Mutating an antibody Fv against a Vibrio integrase arm-type DNA-binding domain-containing protein

Target sequence: MAKRITDATIKALEIRDKEYTFTVDENLQLRLRPKRSSKGKGTKAWQFKYRHPVTRKITKISMGTYPSLRLAAAKLEAAEYRKQMAEAYRSKTFQRK

Starting heavy and light chains, each numbered sequentially: VH: EVKLEESGGGLVQPGGSMKLSCVASGINFKLFPMSWVRQSPEKGLEWVAEINPPTPSGATHYAASVKGRFTISRDDSKSSVYLQMNNLRPEDTGIYYCTTRFFPDPSIEYWGQGTSLTVSS VL: DIVLTQSPASLAVSLGQRATISCRASESLSDDDDDFLNWFQQRPGQPPKLLIYAGDSLQSGVPARFSGSGSGTDFSLNIHPMEEDDTAMYFCQQDDDLPYTFGGGTKLEIK

This is the structural model for those sequences.
């Protein structure tokens, strides 16, 4: 049973001794990176994930970090990436003719 | 034919500044993230910076060794990416490559020929 | 940062034989059965050229004698049969997480 994910959910995610990922949906995940020193703080970094419809390989693009990019904004950016990838695949507009 | 052409390298003293440019042709530039990767005998290949496509956000990312000193930017009307390098150090010496990989398809990847930067007294 | 350790640093292989280059990652490069490890060839005076992406996917225009294998933290590039044109430096690179990192390289030569 999946719980509803809110900004409070993201804020509460613990920075651990080792990096781990937290999946928001099939296209959006957060990488939680450990402190680099005793004085540092870990980071919560957003990644967009996309499975290519033909090759089935996953690609990723780094977006930004929490809290500079909060959950609602991260979801909006992910939706835009999803749209761009669907269009790029369909139209093959990545090259000029 | 896709082509990435770097320029702006040269000799600079420690503490100095330099701006690299890369002009792309043969791609729909605004759909591509653009990156800089440098190479030296001492450190090998080292990713330096990346700038995402302008939509949705054009986010920038930097290696820890250059953060705060280097700024990546793009001008999509000129199909160009830039790397402004300030407070240069001898360890920044190397060949700087402009590179990209089409985010939706990782098999679509291009590299420029590189431009040489030497940071020396 | 994810550290990539290549071995050997230098390798000499007779024409027609098999060359094997290893890349070990300090963290798993696998996510949902996909591997975020690429292989590049670099000839003197040239930029790196992509050979293998996503662990084992052959780049368009690259001869089938090149192949990638492995998963998790251990990856290999195989060249069989070895040809004169394969004399070059070879690098692994991970694109799983920032900063993207490269292995130290392997110099491959004809014995």
């Amino acid at each position: 049973m999946a719980k509803r994910i809110t900004d409070a959910t993201i804020k509460a995610l613990e920075i651990r001794d080792k990096e781990y990922t937290f999946t928001v949906d099939e296209n959006l995940q957060l990488r939680l990176r450990p402190k680099r020193s005793s004085k540092g703080k870990g980071t919560k970094a957003w990644q967009f994930k996309y499975r290519h419809p033909v090759t089935r390989k996953i690609t990723k693009i780094s977006m930004g970090t929490y809290p500079s990019l909060r959950l609602a904004a991260a979801k909006l950016e992910a939706a835009e990436y999803r749209k761009q990838m669907a269009e790029a695949y369909r139209s093959k507009t990545f090259q000029r003719k | 034919e896709v082509k990435l052409e770097e320029s702006g390298g040269g000799l600079v003293q420690p503490g100095g500044s330099m701006k690299l440019s890369c002009v792309a042709s043969g791609i729909n530039f605004k759909l591509f993230p653009m990156s800089w990767v440098r190479q030296s005998p001492e450190k090998g290949l080292e990713w330096v910076a990346e700038i995402n496509p302008p939509t949705p956000s054009g986010a920038t990312h930097y290696a820890a060794s250059v953060k705060g000193r280097f700024t990546i930017s793009r001008d999509d009307s000129k199909s160009s990416v830039y790397l402004q390098m300030n407070n240069l150090r001898p360890e920044d010496t190397g060949i700087y490559y402009c590179t990209t990989r089409f985010f939706p398809d990782p098999s679509i990847e291009y590299w420029g020929q590189g431009t040489s930067l030497t940071v020396s007294s | 940062d994810i550290v990539l350790t290549q071995s050997p640093a230098s390798l000499a292989v007779s024409l027609g034989q098999r060359a094997t280059i290893s890349c070990r990652a300090s963290e798993s490069l696998s996510d949902d059965d996909d591997d975020f490890l690429n292989w590049f060839q670099q000839r003197p005076g040239q930029p790196p050229k992509l050979l293998i992406y996503a662990g084992d996917s052959l780049q368009s225009g690259v001869p089938a004698r090149f192949s990638g294998s492995g998963s998790g933290t251990d990856f290999s590039l195989n060249i069989h049969p070895m040809e004169e044109d394969d004399t070059a430096m070879y690098f692994c690179q991970q694109d799983d997480d920032l900063p993207y990192t490269f292995g130290g390289g392997t110099k491959l030569e004809i014995k």

All structures and binding outcomes here are computed, and none has been measured.

The starting design is the first incumbent, the best design so far, on which each mutant is built. The first mutant combines light Asp34Glu and Leu98Phe. Asp34 forms a salt bridge with target Arg51 and rests on Ile58, while Leu98 lies against target Ser62. Here the pair lowers predicted binding. Phe98 still meets Ser62, but the longer Glu34 pairs with Lys57 instead of Arg51. Keeping a charge does not guarantee keeping its partner, though either mutation could be responsible.

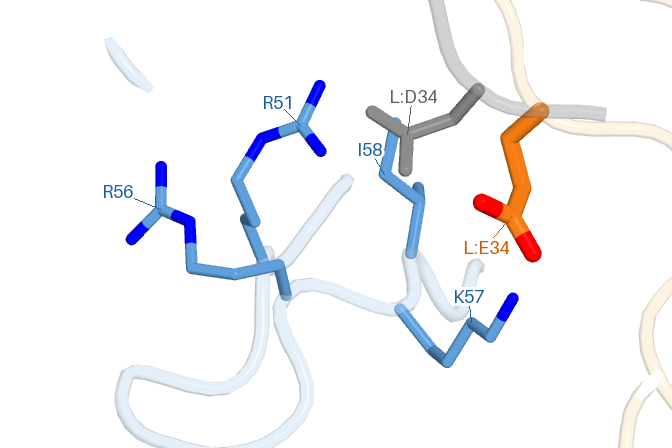
Light Asp34Glu near target Arg51, Lys57 and Ile58, with the old side chain gray, the new one orange and target residues blue. In every panel, a dashed line is a polar contact in that particular model; some don't hold up in repeat predictions, and the text doesn't count them.

Light Asp34Arg comes next, with light Asp96His. Like Asp34, Asp96 faces basic target residues, forming salt bridges with Arg31 and Lys60. Judged against the incumbent, this mutant has diminished predicted binding. The new residues make hydrogen bonds but no salt bridges, so removing negative charge from a positive surface is the likely cost.

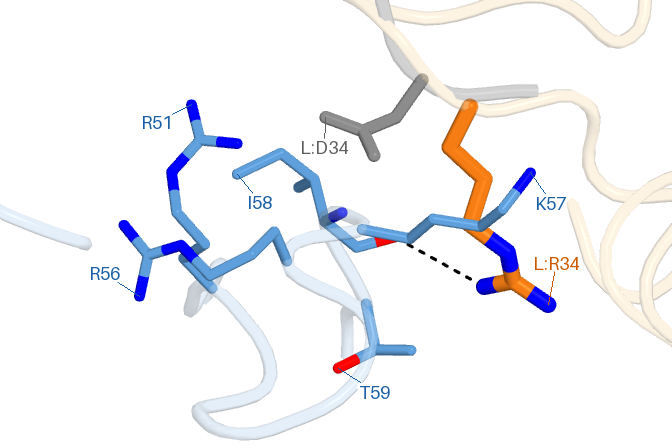
Light Asp34Arg near target Arg51, Lys57 and Ile58.

Heavy Phe103Tyr adds a hydroxyl to a CDR-H3 ring nestled among target Phe48, Lys60, Ile61, Tyr81 and Met85. Predicted engagement of the target is about unchanged, and the incumbent stays. Of those neighbors, tyrosine keeps only Ile61, so the contacts do not explain the tie.

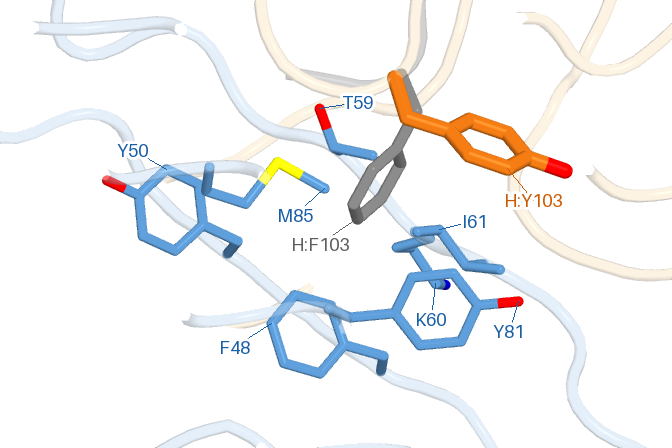
Heavy Phe103Tyr near target Phe48, Ile61, Tyr81 and Met85.

Heavy Ile108Met and Tyr110Leu alter the end of that loop, where Ile108 leans on target Phe94 and Tyr110 hydrogen-bonds to Gln95. Modelled binding trails the incumbent's. Neither replacement holds a steady contact, which probably loosens the grip on the target's tail.

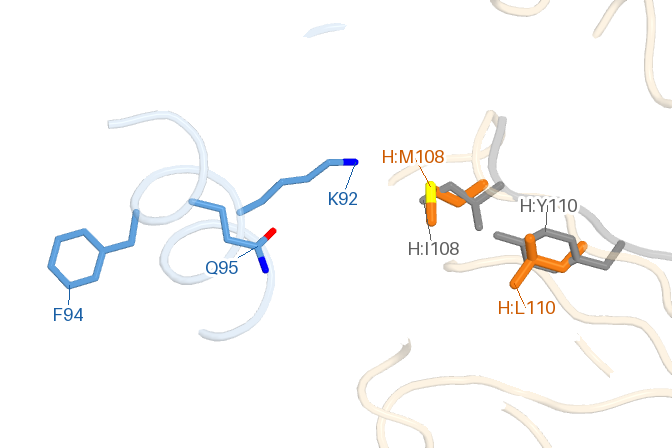
Heavy Ile108Met and Tyr110Leu near target Phe94 and Gln95.

Heavy Asn28Thr is paired with heavy Phe102Asp. Asn28 hydrogen-bonds to the target backbone at Thr93 and Phe94, and Phe102 touches Ala88 and Phe94. Here the mutations reduce predicted binding. Both positions disengage and the antibody shifts on the target, perhaps because two supports for the same segment go at once.

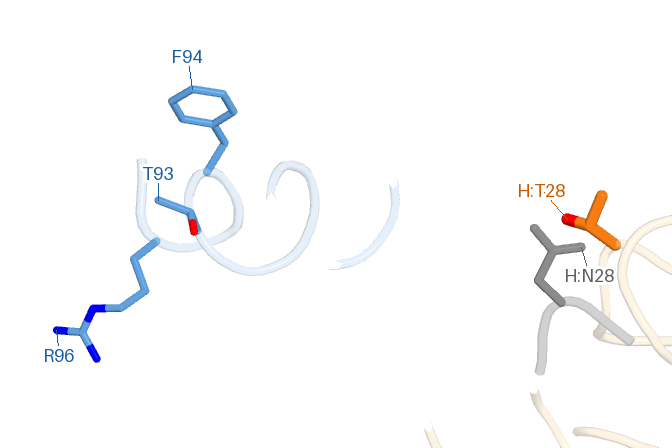
Heavy Asn28Thr near target Thr93, Phe94 and Arg96.

The next mutant carries heavy Pro104Leu and light Leu98Gly, at positions touching target Met85 and Ser62 respectively. Against the incumbent, it is expected to bind less well. Leu104 adds contact with Tyr50 and Tyr89, but Gly98 only grazes Ser62, and heavy Asn52 and His61 lose their hydrogen bonds to that residue's backbone. Loosening around Ser62 may outweigh the gain.

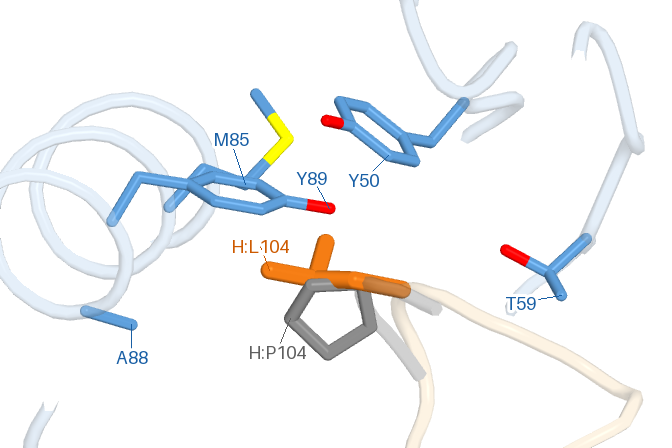
Heavy Pro104Leu near target Tyr50, Met85 and Tyr89.

Heavy Phe102Asp and Pro104Leu now appear together, replacing residues that contact target Ala88, Phe94 and Met85. Predicted engagement remains much the same, leaving the incumbent in place. Asp102 hardly reaches Phe94, while Leu104 touches Met85 and Ala88 and makes a backbone hydrogen bond to His52. Loss and gain may cancel, a reminder that a mutation's companions matter.

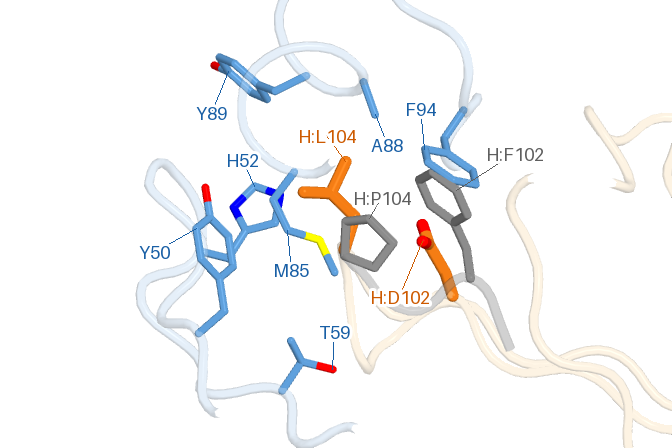
Heavy Pro104Leu and Phe102Asp near target His52, Met85, Ala88 and Phe94.

Heavy Pro33Leu is combined with light Asp32Gly. Pro33, in CDR-H1, has no steady contact, and Asp32, in CDR-L1, forms a salt bridge with target Lys49. Modelled binding surpasses the incumbent's, and both mutations are carried forward. Leu33 reaches target Ile61, while Gly32 gives up the salt bridge. The new hydrophobic contact plausibly helps, and neighboring aspartates may make Asp32 dispensable, but the effects cannot be separated.

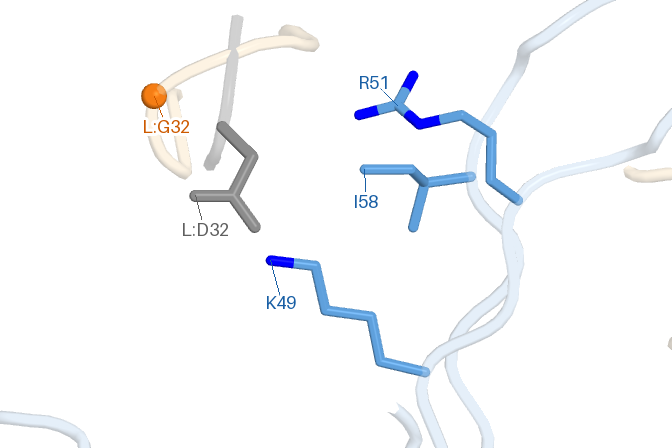
Light Asp32Gly near target Lys49, Arg51 and Ile58.

Heavy Pro104Ser changes a proline that now touches target Met85, Ala88 and Phe94. Here the mutation raises predicted binding and joins the incumbent. Ser104 lies against Tyr50 and Met85, and heavy Phe103 moves from Ile61 and Tyr81 toward Ala88. As the only change, serine earns the credit, possibly because a small, less constrained residue lets the loop settle.

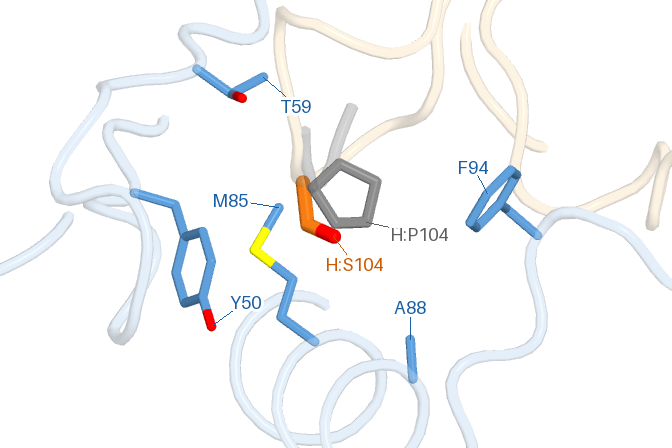
Heavy Pro104Ser near target Tyr50, Met85, Ala88 and Phe94.

Heavy Gly26Ala comes with heavy Phe103Gly. Gly26 just brushes target Gln95 and Arg96, whereas Phe103 covers Gln84, Met85 and Ala88 on a helix. Judged against the incumbent, predicted binding is greatly diminished. Ala26 has no steady contact, Gly103 scarcely meets the target, and heavy Leu33 loses Ile61. The missing ring is the likelier cause, since tyrosine was tolerated here earlier and glycine leaves the space empty.

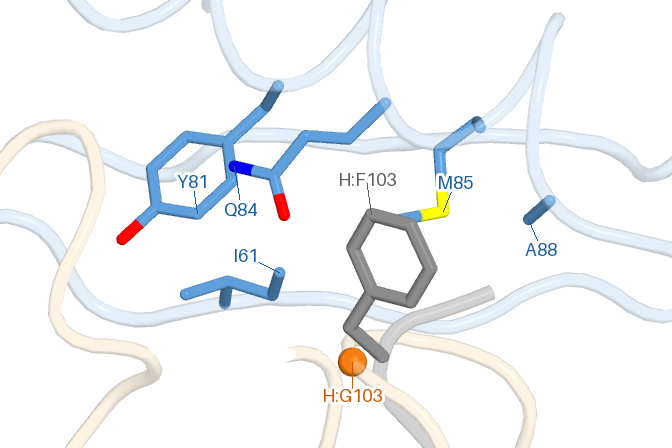
Heavy Phe103Gly near target Gln84, Met85 and Ala88.

The next mutations are heavy Leu31Tyr and light Asp97Gly. Leu31 only skims target Gln84 and Thr93. Asp97 forms salt bridges with target Arg31 and Arg33 but also sits near the like-charged Glu19. Predicted engagement intensifies, and this mutant becomes the incumbent. Tyr31 reaches Ala88, Gly97 largely withdraws, and light Leu98 gains a backbone hydrogen bond to Arg33. Better packing, relief of repulsion or both could contribute.

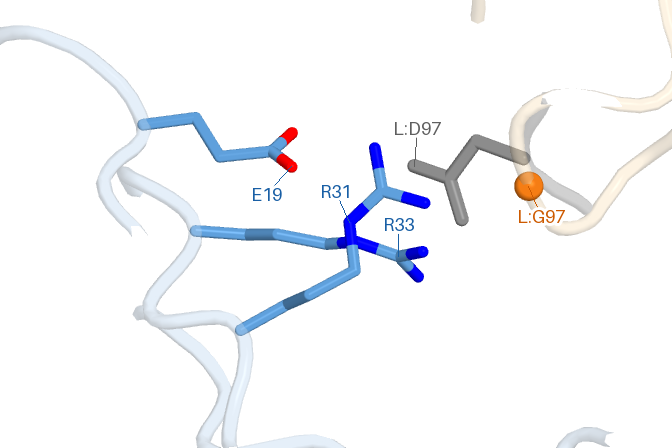
Light Asp97Gly near target Glu19, Arg31 and Arg33.

Light Gly97Arg places a long, positive side chain where glycine makes only glancing contact with target Arg31 and Arg33. Modelled binding resembles that of the incumbent, which keeps its glycine. Arg97 pairs with Glu19 but approaches Arg31, so on this mixed patch attraction and repulsion probably offset each other.

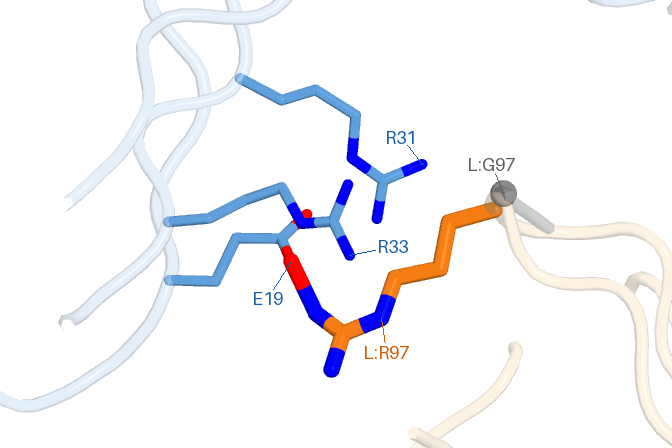
Light Gly97Arg near target Glu19, Arg31 and Arg33.

Heavy Ile108Pro is tested with light Phe36Tyr. Ile108 rests on target Phe94, and Phe36 on Ile58 and Lys60. Here the pair lowers predicted binding. Tyr36 keeps its neighbors, but Pro108 leaves Phe94, and light Asp31 loses its salt bridge to Lys60. The same losses appeared in the Ile108Met mutant, which suggests that isoleucine matters, although it is never changed alone.

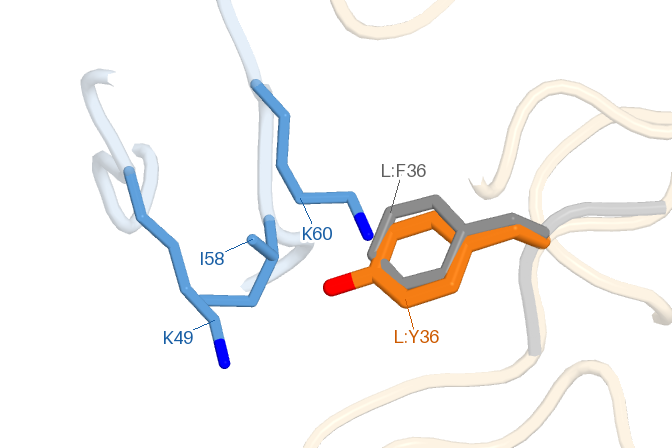
Light Phe36Tyr near target Lys49, Ile58 and Lys60.

Heavy Gly26Ile accompanies heavy Pro56Ala. Gly26 is at the fringe by target Arg96, while Pro56 in CDR-H2 sits against Glu77, Glu80 and Tyr81. Compared with the incumbent, the mutant has weaker predicted binding. Ile26 adds little direct contact, Ala56 only grazes the helix, and heavy Thr55 loses its hold on Gln84. Proline's ring probably both fills this spot and shapes the loop.

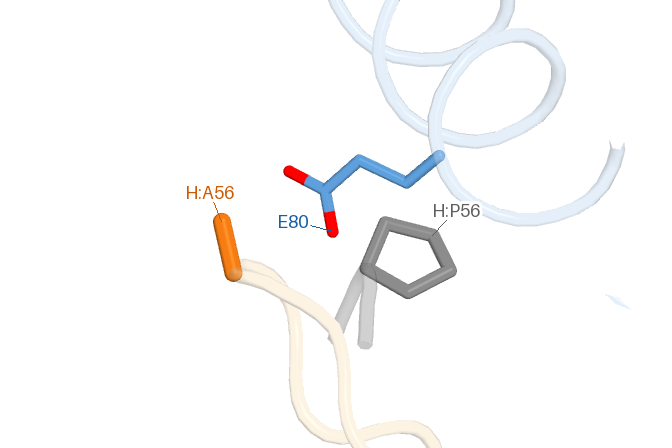
Heavy Pro56Ala near target Glu80, with the old binder laid onto the new pose.

Heavy Ser107Asp is joined by light Asp31Trp. Ser107 has no steady contact, and Asp31 forms salt bridges with target Lys49 and Lys60. Predicted engagement wanes sharply. Asp107 gains a salt bridge to Lys57, but Trp31 lies against Thr21 and Arg31, abandoning the lysines. A new charge pair elsewhere apparently cannot make up for that loss.

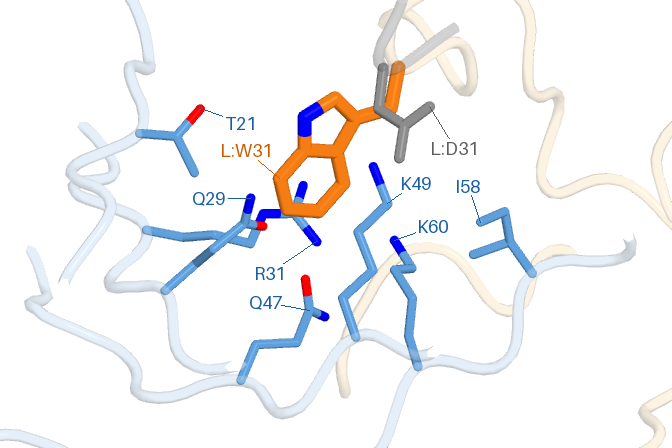
Light Asp31Trp near target Thr21, Arg31, Lys49 and Lys60.

The best design carries heavy Leu31Tyr, Pro33Leu and Pro104Ser with light Asp32Gly and Asp97Gly. It is predicted to bind far better than the start, with a confidently modelled interface.

Final sequences: VH: EVKLEESGGGLVQPGGSMKLSCVASGINFKYFLMSWVRQSPEKGLEWVAEINPPTPSGATHYAASVKGRFTISRDDSKSSVYLQMNNLRPEDTGIYYCTTRFFSDPSIEYWGQGTSLTVSS VL: DIVLTQSPASLAVSLGQRATISCRASESLSDGDDDFLNWFQQRPGQPPKLLIYAGDSLQSGVPARFSGSGSGTDFSLNIHPMEEDDTAMYFCQQDDGLPYTFGGGTKLEIK

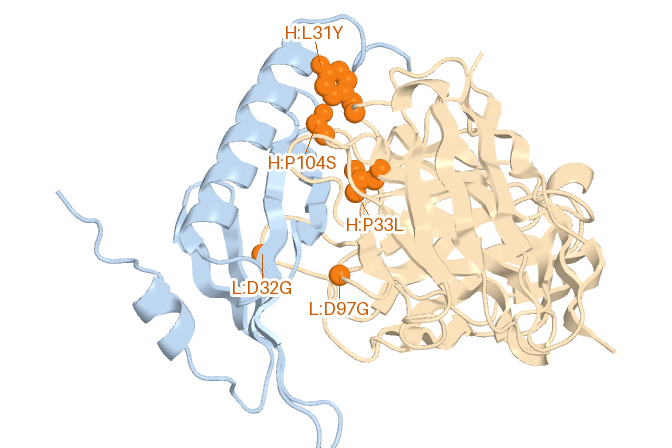
The final complex, with the target pale blue, the binder pale orange and side chains that differ from the start as orange spheres.

The predictions favor a light chain that meets the target's basic strands with well-placed acids: Asp31 at Lys49 and Lys60, Asp33 at Lys49 and Arg51, and Asp96 at Arg31 and Lys60, with Asp34 kept beside Lys57. Not every acid is needed, since glycine serves at light 32 and 97.

On the heavy chain, they favor an aromatic ring at 103 and a small serine at 104 around target Met85, with Tyr31 on Ala88, Leu33 on Ile61, Pro56 against the helix at Glu77 to Tyr81, and Ile108 on Phe94. Heavy Asn52 and His61, with light Leu98, hold target Ser62. Though the evidence comes from paired mutations, the changes to avoid are stripping side chains from heavy 103 or light 98, trimming heavy Pro56, replacing heavy Ile108, and giving up the acids that face target Lys60.